# Fitting a helical minibinder to thiamine diphosphokinase

A surface built largely from loops and helix edges poses a mixed chemical problem: nonpolar groups invite burial, while the polar backbone beside them needs hydrogen bonds from water or a partner. Such a site on thiamine diphosphokinase from Thermotogaceae was the target for a 76-residue minibinder. All structures and binding outcomes here were computed predictions, not experimental observations.

Target sequence: MRCLLFLNGKYGEREEIKLDPTDLLIAVDGGVKFLLSRGLLPHIFVGDADSVDQSQLKMLEKSGCEVMLYPQEKDEIDAELAIEEAIKRQAQQIIVVGWKGDRIDMILALIYLMARCKVPIKAVSDDLEMGTVSGEALLEAEVGEKWSILPICGDASKVTLKGFKYNLCEAVMPCLKPFGVSNVALSNRVFISVKEGKVVYFRWRREPL

Starting binder: GIEETREAIRLVRINLALYTRFYFELLREIEEVEGGGEERERRIRELREMVRMAAANIEKLQRHLRALQAELAALS

Modelled complex:
């Protein structure tokens, strides 16, 4: 079962979400407004009582949504609570949307939460896919896409990249010398292997603005 | 209130239609599974689990729709 987390960040004007029949939908704070604007009901709402209108909360409960209210806290805590709830619900995969915004610190915190997550997880938007790798990953790409790969838990060691313009073979990626930016996919599938440490990847479906 | 109950009914009906469509699409997909042996049987088991989950969502939505309709009638 796949779990989709709808965070309280920015959604693209043409953001589309392809639902699977068994998807579990978790809305976080104002992220519920995106779902409701698409006529979709979340299965679970996570947030505090001040983050949404009381009439919306009542409507969600009447519709069968599980409402999980927490004391008002920092945004990074809300994303963590949502990921933990997805894991408790036995999610086999987690997709995060609505994560982009002006708070770059929240995006960095999300990356650390994703790297910690033991369930396959990625963050997506209309122009960007972001994920973490420890071990091996064979990822879909399109020739010409811009990719960046960066260490996130100290140095990454024994890193192998294949299918890129700039490949690596059992190399070290020092966290304080971030040379992994602005790579290019040369294949419809790319390979990332990290035997020690963890990396984050950024896949731009269009040129970065 | 009446407005919240009406909006909930509207959304529940939309989502009931969505999961009902999923349910029948999955049933068709089961009939169309090709191949044989272990791989085919595993795929059919996976699809049947998805059918059960869609049916569970449909049942939940139907219960909530009935409760909402009764509530609206009482408020009217």
């Amino acid at each position: 079962m796949r779990c989709l987390l709808f965070l309280n960040g920015k959604y693209g004007e043409r953001e589309e979400i392809k639902l699977d029949p068994t998807d579990l939908l978790i809305a976080v704070d104002g992220g519920v407004k995106f779902l409701l604007s698409r006529g979709l009901l979340p299965h679970i709402f996570v947030g505090d009582a001040d983050s949404v209108d009381q009439s919306q909360l009542k409507m969600l409960e009447k519709s069968g949504c599980e409402v999980m209210l927490y004391p008002q806290e920092k945004d990074e805590i809300d994303a963590e609570l949502a990921i933990e709830e997805a894991i408790k619900r036995q999610a086999q995969q987690i997709i995060v949307v609505g994560w982009k915004g002006d708070r770059i610190d929240m995006i960095l915190a999300l990356i650390y939460l994703m790297a910690r997550c033991k369930v396959p997880i990625k963050a997506v938007s209309d122009d960007l896919e972001m994920g973490t790798v420890s071990g091996e990953a064979l990822l879909e790409a399109e020739v010409g896409e811009k990719w960046s790969i960066l260490p996130i838990c100290g140095d990454a060691s024994k890193v192998t990249l294949k299918g890129f313009k700039y490949n690596l073979c059992e190399a070290v990626m020092p966290c304080l010398k971030p040379f992994g930016v602005s790579n290019v996919a040369l294949s419809n599938r790319v390979f990332i292997s990290v035997k020690e440490g963890k990396v984050v990847y950024f896949r731009w479906r269009r040129e970065p603005l | 209130g009446i407005e919240e109950t009406r909006e909930a009914i509207r959304l529940v009906r939309i989502n009931l239609a969505l999961y009902t469509r999923f349910y029948f699409e999955l049933l068709r997909e089961i009939e169309e599974v090709e191949g044989g042996g272990e791989e085919r049987e595993r795929r059919i088991r996976e699809l049947r689990e998805m059918v059960r989950m869609a049916a569970a969502n449909i049942e939940k939505l139907q219960r909530h729709l009935r409760a909402l309709q009764a509530e609206l009638a009482a408020l009217s």

The binder's first helix lay across target residues L19 to P21, G39 to H43 and S55 to S63. Its second helix reached target T22 and K62 to G64. Each candidate was made from, and compared with, the best design up to that point, called the current lead.

## 1. F22L

According to the prediction, F22L made the binder worse at holding the target. On the first helix, F22 had rested against target loop residues L19, D20 and P21, whereas leucine reached only P21. A hydrogen bond from binder T5 to target K62 also disappeared. The smaller side chain probably covered too little of the loop, and F22 stayed.

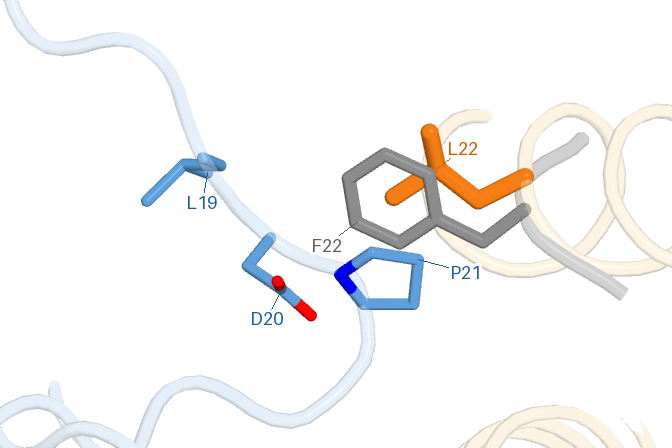
F22L is shown beside target L19, D20 and P21, with the old side chain gray, the new one orange and the target residues blue. Only one of the repeated predictions is pictured each time, with dashes for its possible hydrogen bonds; the discussion ignores those that don't recur across predictions.

## 2. N15Y

For N15Y, predicted affinity was far lower than for the current lead. N15, on the first helix, had hydrogen-bonded to the backbone of target G39 and L41 while nestling against L40 and L41. The variant could not be placed reliably, so its contacts were unknown. A bulky ring presumably could not stand in for the compact amide, and the change was dropped.

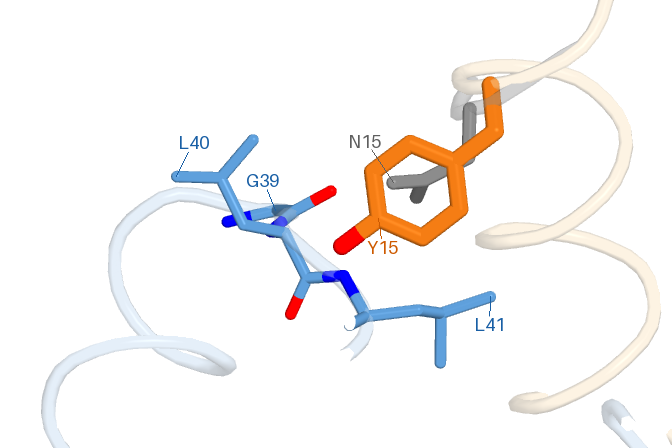
N15Y is overlaid on the earlier design's pose, near target G39, L40 and L41.

## 3. M53F

The M53F variant, set against the current lead, was predicted to be a weaker binder. M53, on the second helix, had touched target T22, but phenylalanine met target R38 in a different binding arrangement. The rigid ring may have fitted poorly where flexible methionine lay, although the rearrangement made any local explanation uncertain. M53 was retained.

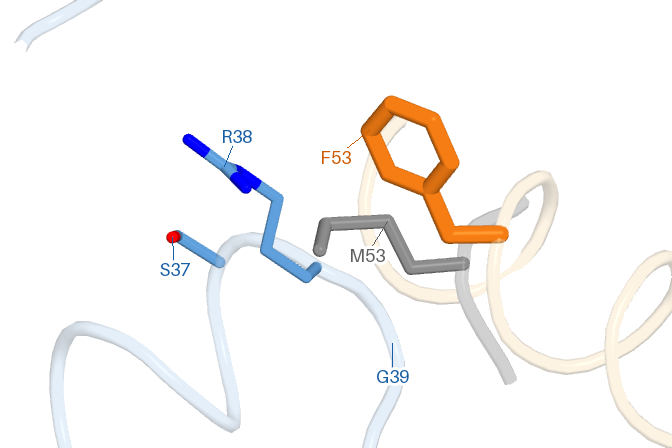
M53F appears near target S37, R38 and G39, with the old binder overlaid on the new pose.

## 4. L11V

Between the current lead and the L11V variant, the better predicted binder was the lead, by a wide margin. From the first helix, L11 had bridged target loop residues G39 and L41 and helix residue M59. No dependable binding arrangement emerged with valine, which is also nonpolar but was probably too short to span them. L11 remained.

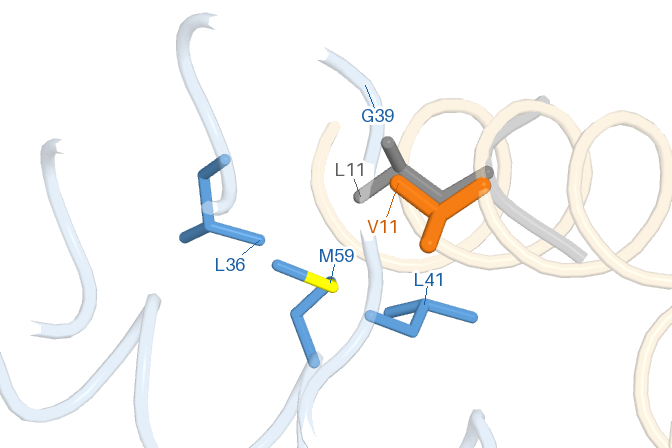
L11V is superimposed on the earlier design's pose, beside target L36, G39, L41 and M59.

## 5. E71M

The calculation indicated that E71M weakened the binder's hold on the target. E71, on the second helix, had formed a salt bridge with target K62. Neutral methionine found no lasting partner, and the binder sat differently. Losing the charge, or adding a nonpolar group here, may have disfavored the original placement. The change was discarded.

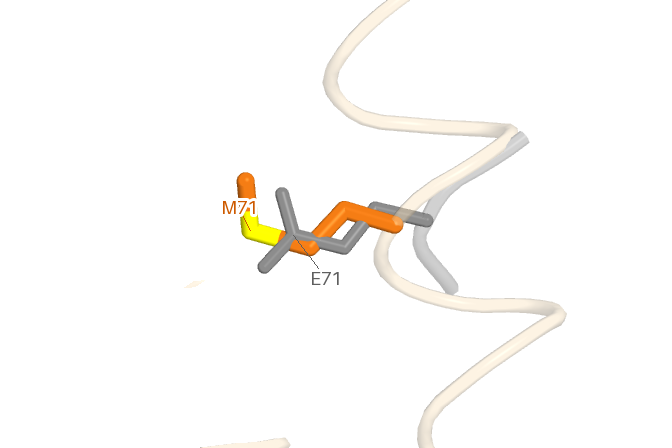
E71M is shown with the old binder overlaid on the new pose and no target residue near enough to draw.

## 6. V12Y

With V12Y, computed affinity fell far below that of the current lead. V12, on the first helix, had sat against target S63, while the tyrosine variant had no trustworthy placement. A space suited to valine plausibly could not admit a large ring, so V12 was kept.

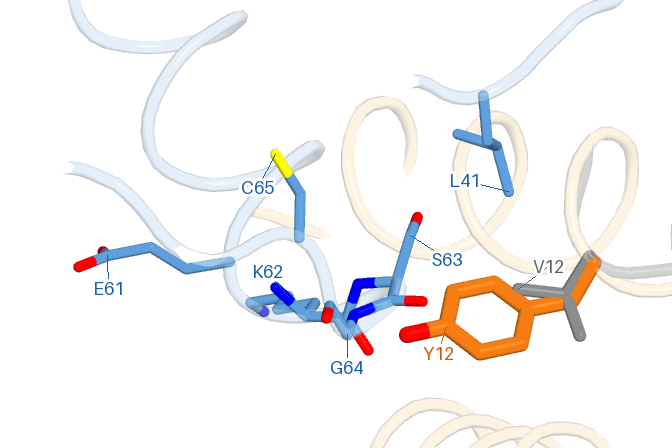
V12Y is overlaid on the earlier design's pose, near target L41 and E61 to C65.

## 7. H64L

Compared with the current lead, H64L was modelled as a much weaker binder. On the second helix, H64 had contacted target S63 and G64, and leucine kept only S63. Binder T5 lost its hydrogen bond to target K62, although binder E4 gained contacts with target M59 and K62, and binder A8 with K62. Leucine may have suited this polar helix end poorly, but the contacts alone did not explain so large a loss. The lead was unchanged.

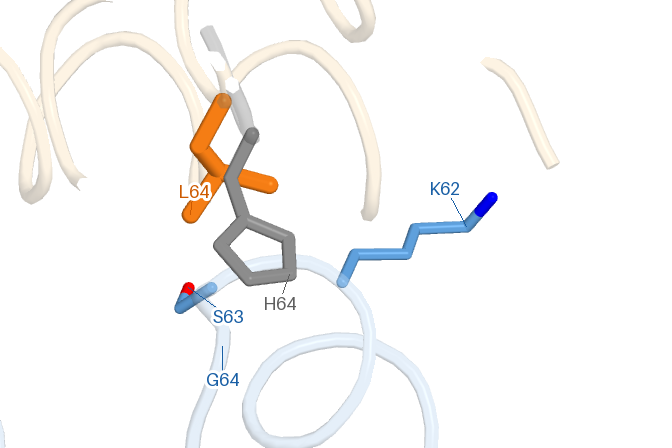
H64L is shown beside target K62, S63 and G64.

## 8. N15M

Of the N15M variant and the current lead, the prediction strongly favored the lead. Methionine lacks the amide through which binder N15 had bonded to the backbone of target G39 and L41, and the variant's position on the target was unresolved. Flexibility and nonpolar surface apparently could not replace that bonding. N15 stayed.

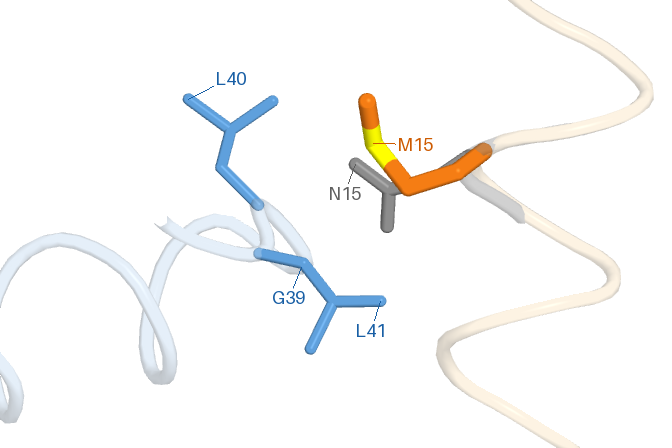
N15M is superimposed on the earlier design's pose, beside target G39, L40 and L41.

## 9. E71D

By the prediction, E71D left the binder about as good at holding the target as before. The shorter aspartate lost the salt bridge to target K62 and made no persistent contact. Taken with E71M, this suggested that negative charge or polarity mattered more than the bridge itself. With no clear gain, the lead kept E71.

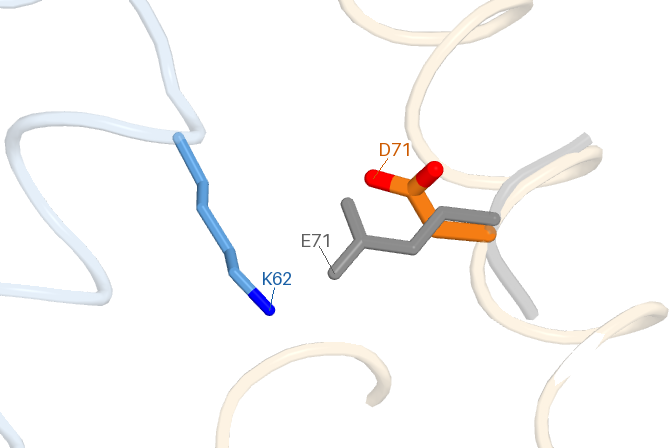
E71D is shown with target K62.

## 10. N57Y

For N57Y, predicted affinity was higher than for the current lead. On the second helix, N57 had only grazed target H43, whereas tyrosine settled against it. The longer aromatic side chain probably closed a gap and offered the histidine a broad surface. This candidate became the current lead.

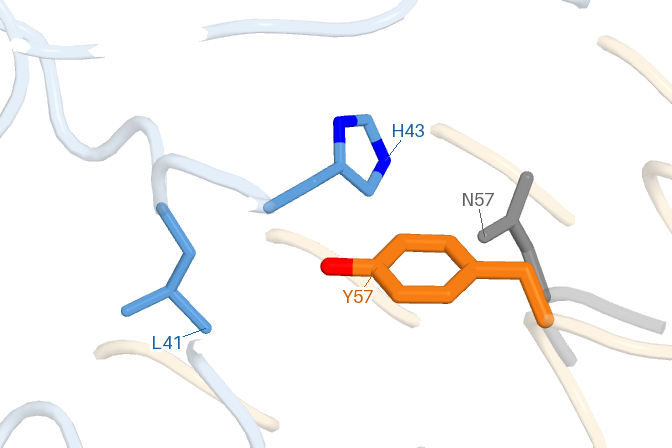
N57Y is shown near target L41 and H43.

## 11. F22I

Set against the current lead, the F22I variant was expected to bind more weakly. Like leucine earlier, isoleucine retained target P21 but lost L19 and D20. Two differently branched side chains had now given the same result, suggesting that this loop needed the reach of phenylalanine. F22 was retained.

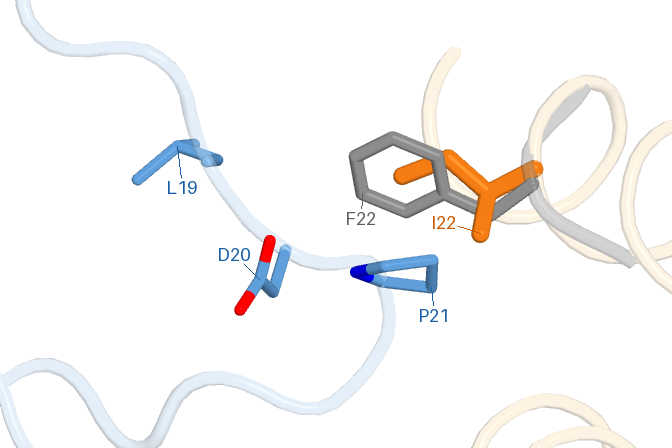
F22I appears beside target L19, D20 and P21.

## 12. H64S

Of the current lead and the H64S variant, the better predicted binder was the variant. In the lead, H64 had hydrogen-bonded to the backbone of target K62 and leaned on S63 and G64. Serine merely brushed these residues, while binder E4 gained a hydrogen bond to target S55.

The reduced local contact did not explain the gain. One reading, consistent with H64L, was that a small polar residue eased crowding without placing a nonpolar group against the backbone. H64S was carried forward with N57Y.

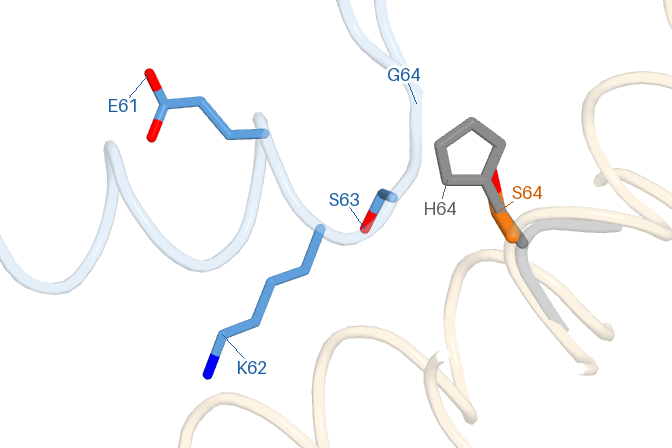
H64S is shown beside target E61, K62, S63 and G64.

## 13. A54V

According to the calculation, A54V improved the binder's hold on the target. A54, on the second helix, had lacked a consistent partner, but valine reached target P21. Its added methyl groups probably helped bury the proline ring, which binder F22 also contacted. The change joined the current lead.

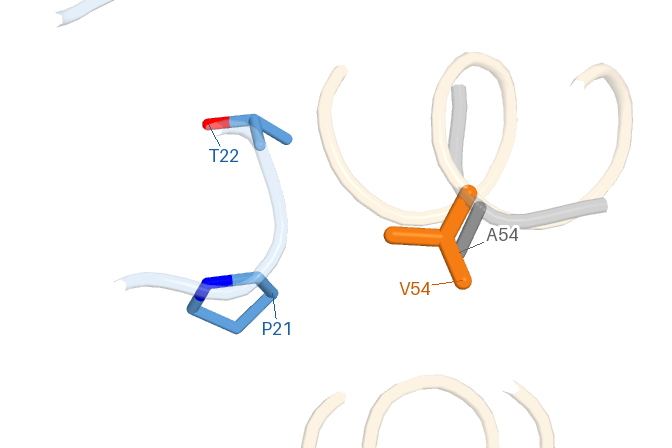
A54V is shown near target P21 and T22.

## 14. E4R

With E4R, modelled affinity was lower than for the current lead. Near the start of the first helix, E4 had touched target S55. Arginine made no sustained contact, and the binder adopted another placement. Reversing the charge may have brought repulsion from target K58 and K62. E4 was kept.

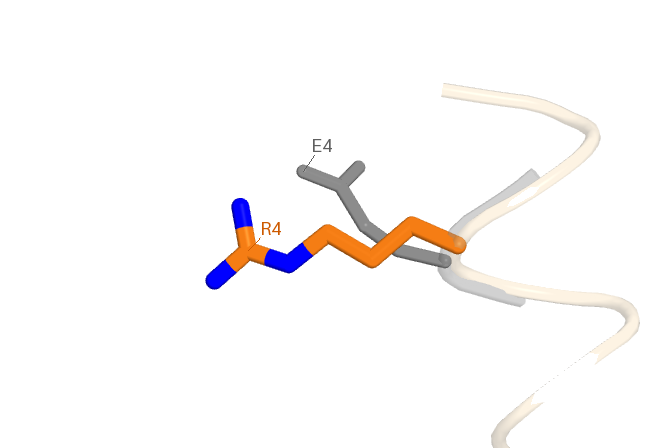
E4R is shown with the old binder superimposed on the new pose and no target residue close enough to include.

## 15. N15T

The N15T variant, compared with the current lead, was predicted to be a weaker binder. Threonine only skimmed target G39, L40 and L41, losing asparagine's backbone hydrogen bonds. Polarity alone seemed insufficient without the amide's length and geometry, and the change was not adopted.

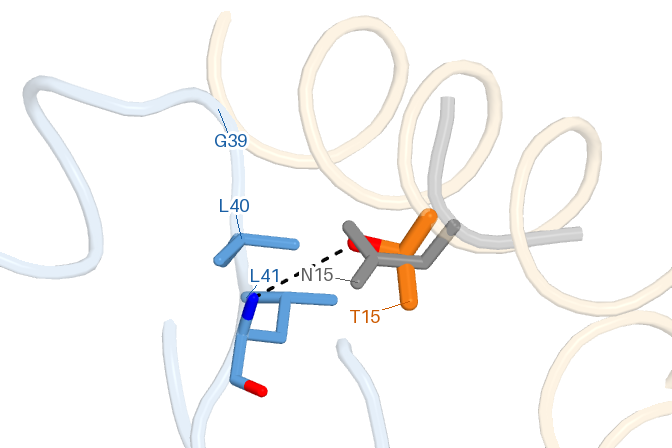
N15T appears beside target G39, L40 and L41.

## The resulting design and the target's preferences

The best design overall combined A54V, N57Y and H64S, and was predicted to bind far better than the starting binder.

Final binder: GIEETREAIRLVRINLALYTRFYFELLREIEEVEGGGEERERRIRELREMVRMVAAYIEKLQRSLRALQAELAALS

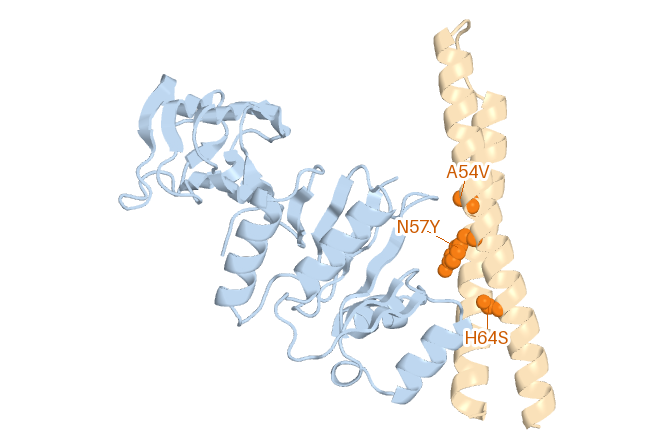
The whole final complex is shown with the target pale blue, the binder pale orange and the side chains changed by A54V, N57Y and H64S as orange spheres.

Its interface was predicted with confidence. Binder F22, L26, M50 and V54 gathered around target P21, binder M53 met target M1 and T22, and binder K60 hydrogen-bonded to the backbone of target G64.

On the binder's first helix, the predictions favored leucine's reach at position 11, a compact side chain at 12, asparagine at 15 to bond with the target backbone, and an aromatic ring at 22. On the second, they favored flexible methionine at 53, valine at 54 against target P21, tyrosine at 57 against target H43, and a small polar residue at 64. Either acidic residue served at 71.

The predictions argued against shortening binder positions 11 or 22, placing rings at 12 or 53, replacing the amide at 15, making 64 or 71 nonpolar, and reversing the charge at 4. Overall, they favored added packing beside target P21 and H43, with compact polar side chains at binder positions 15 and 64, close to the target backbone.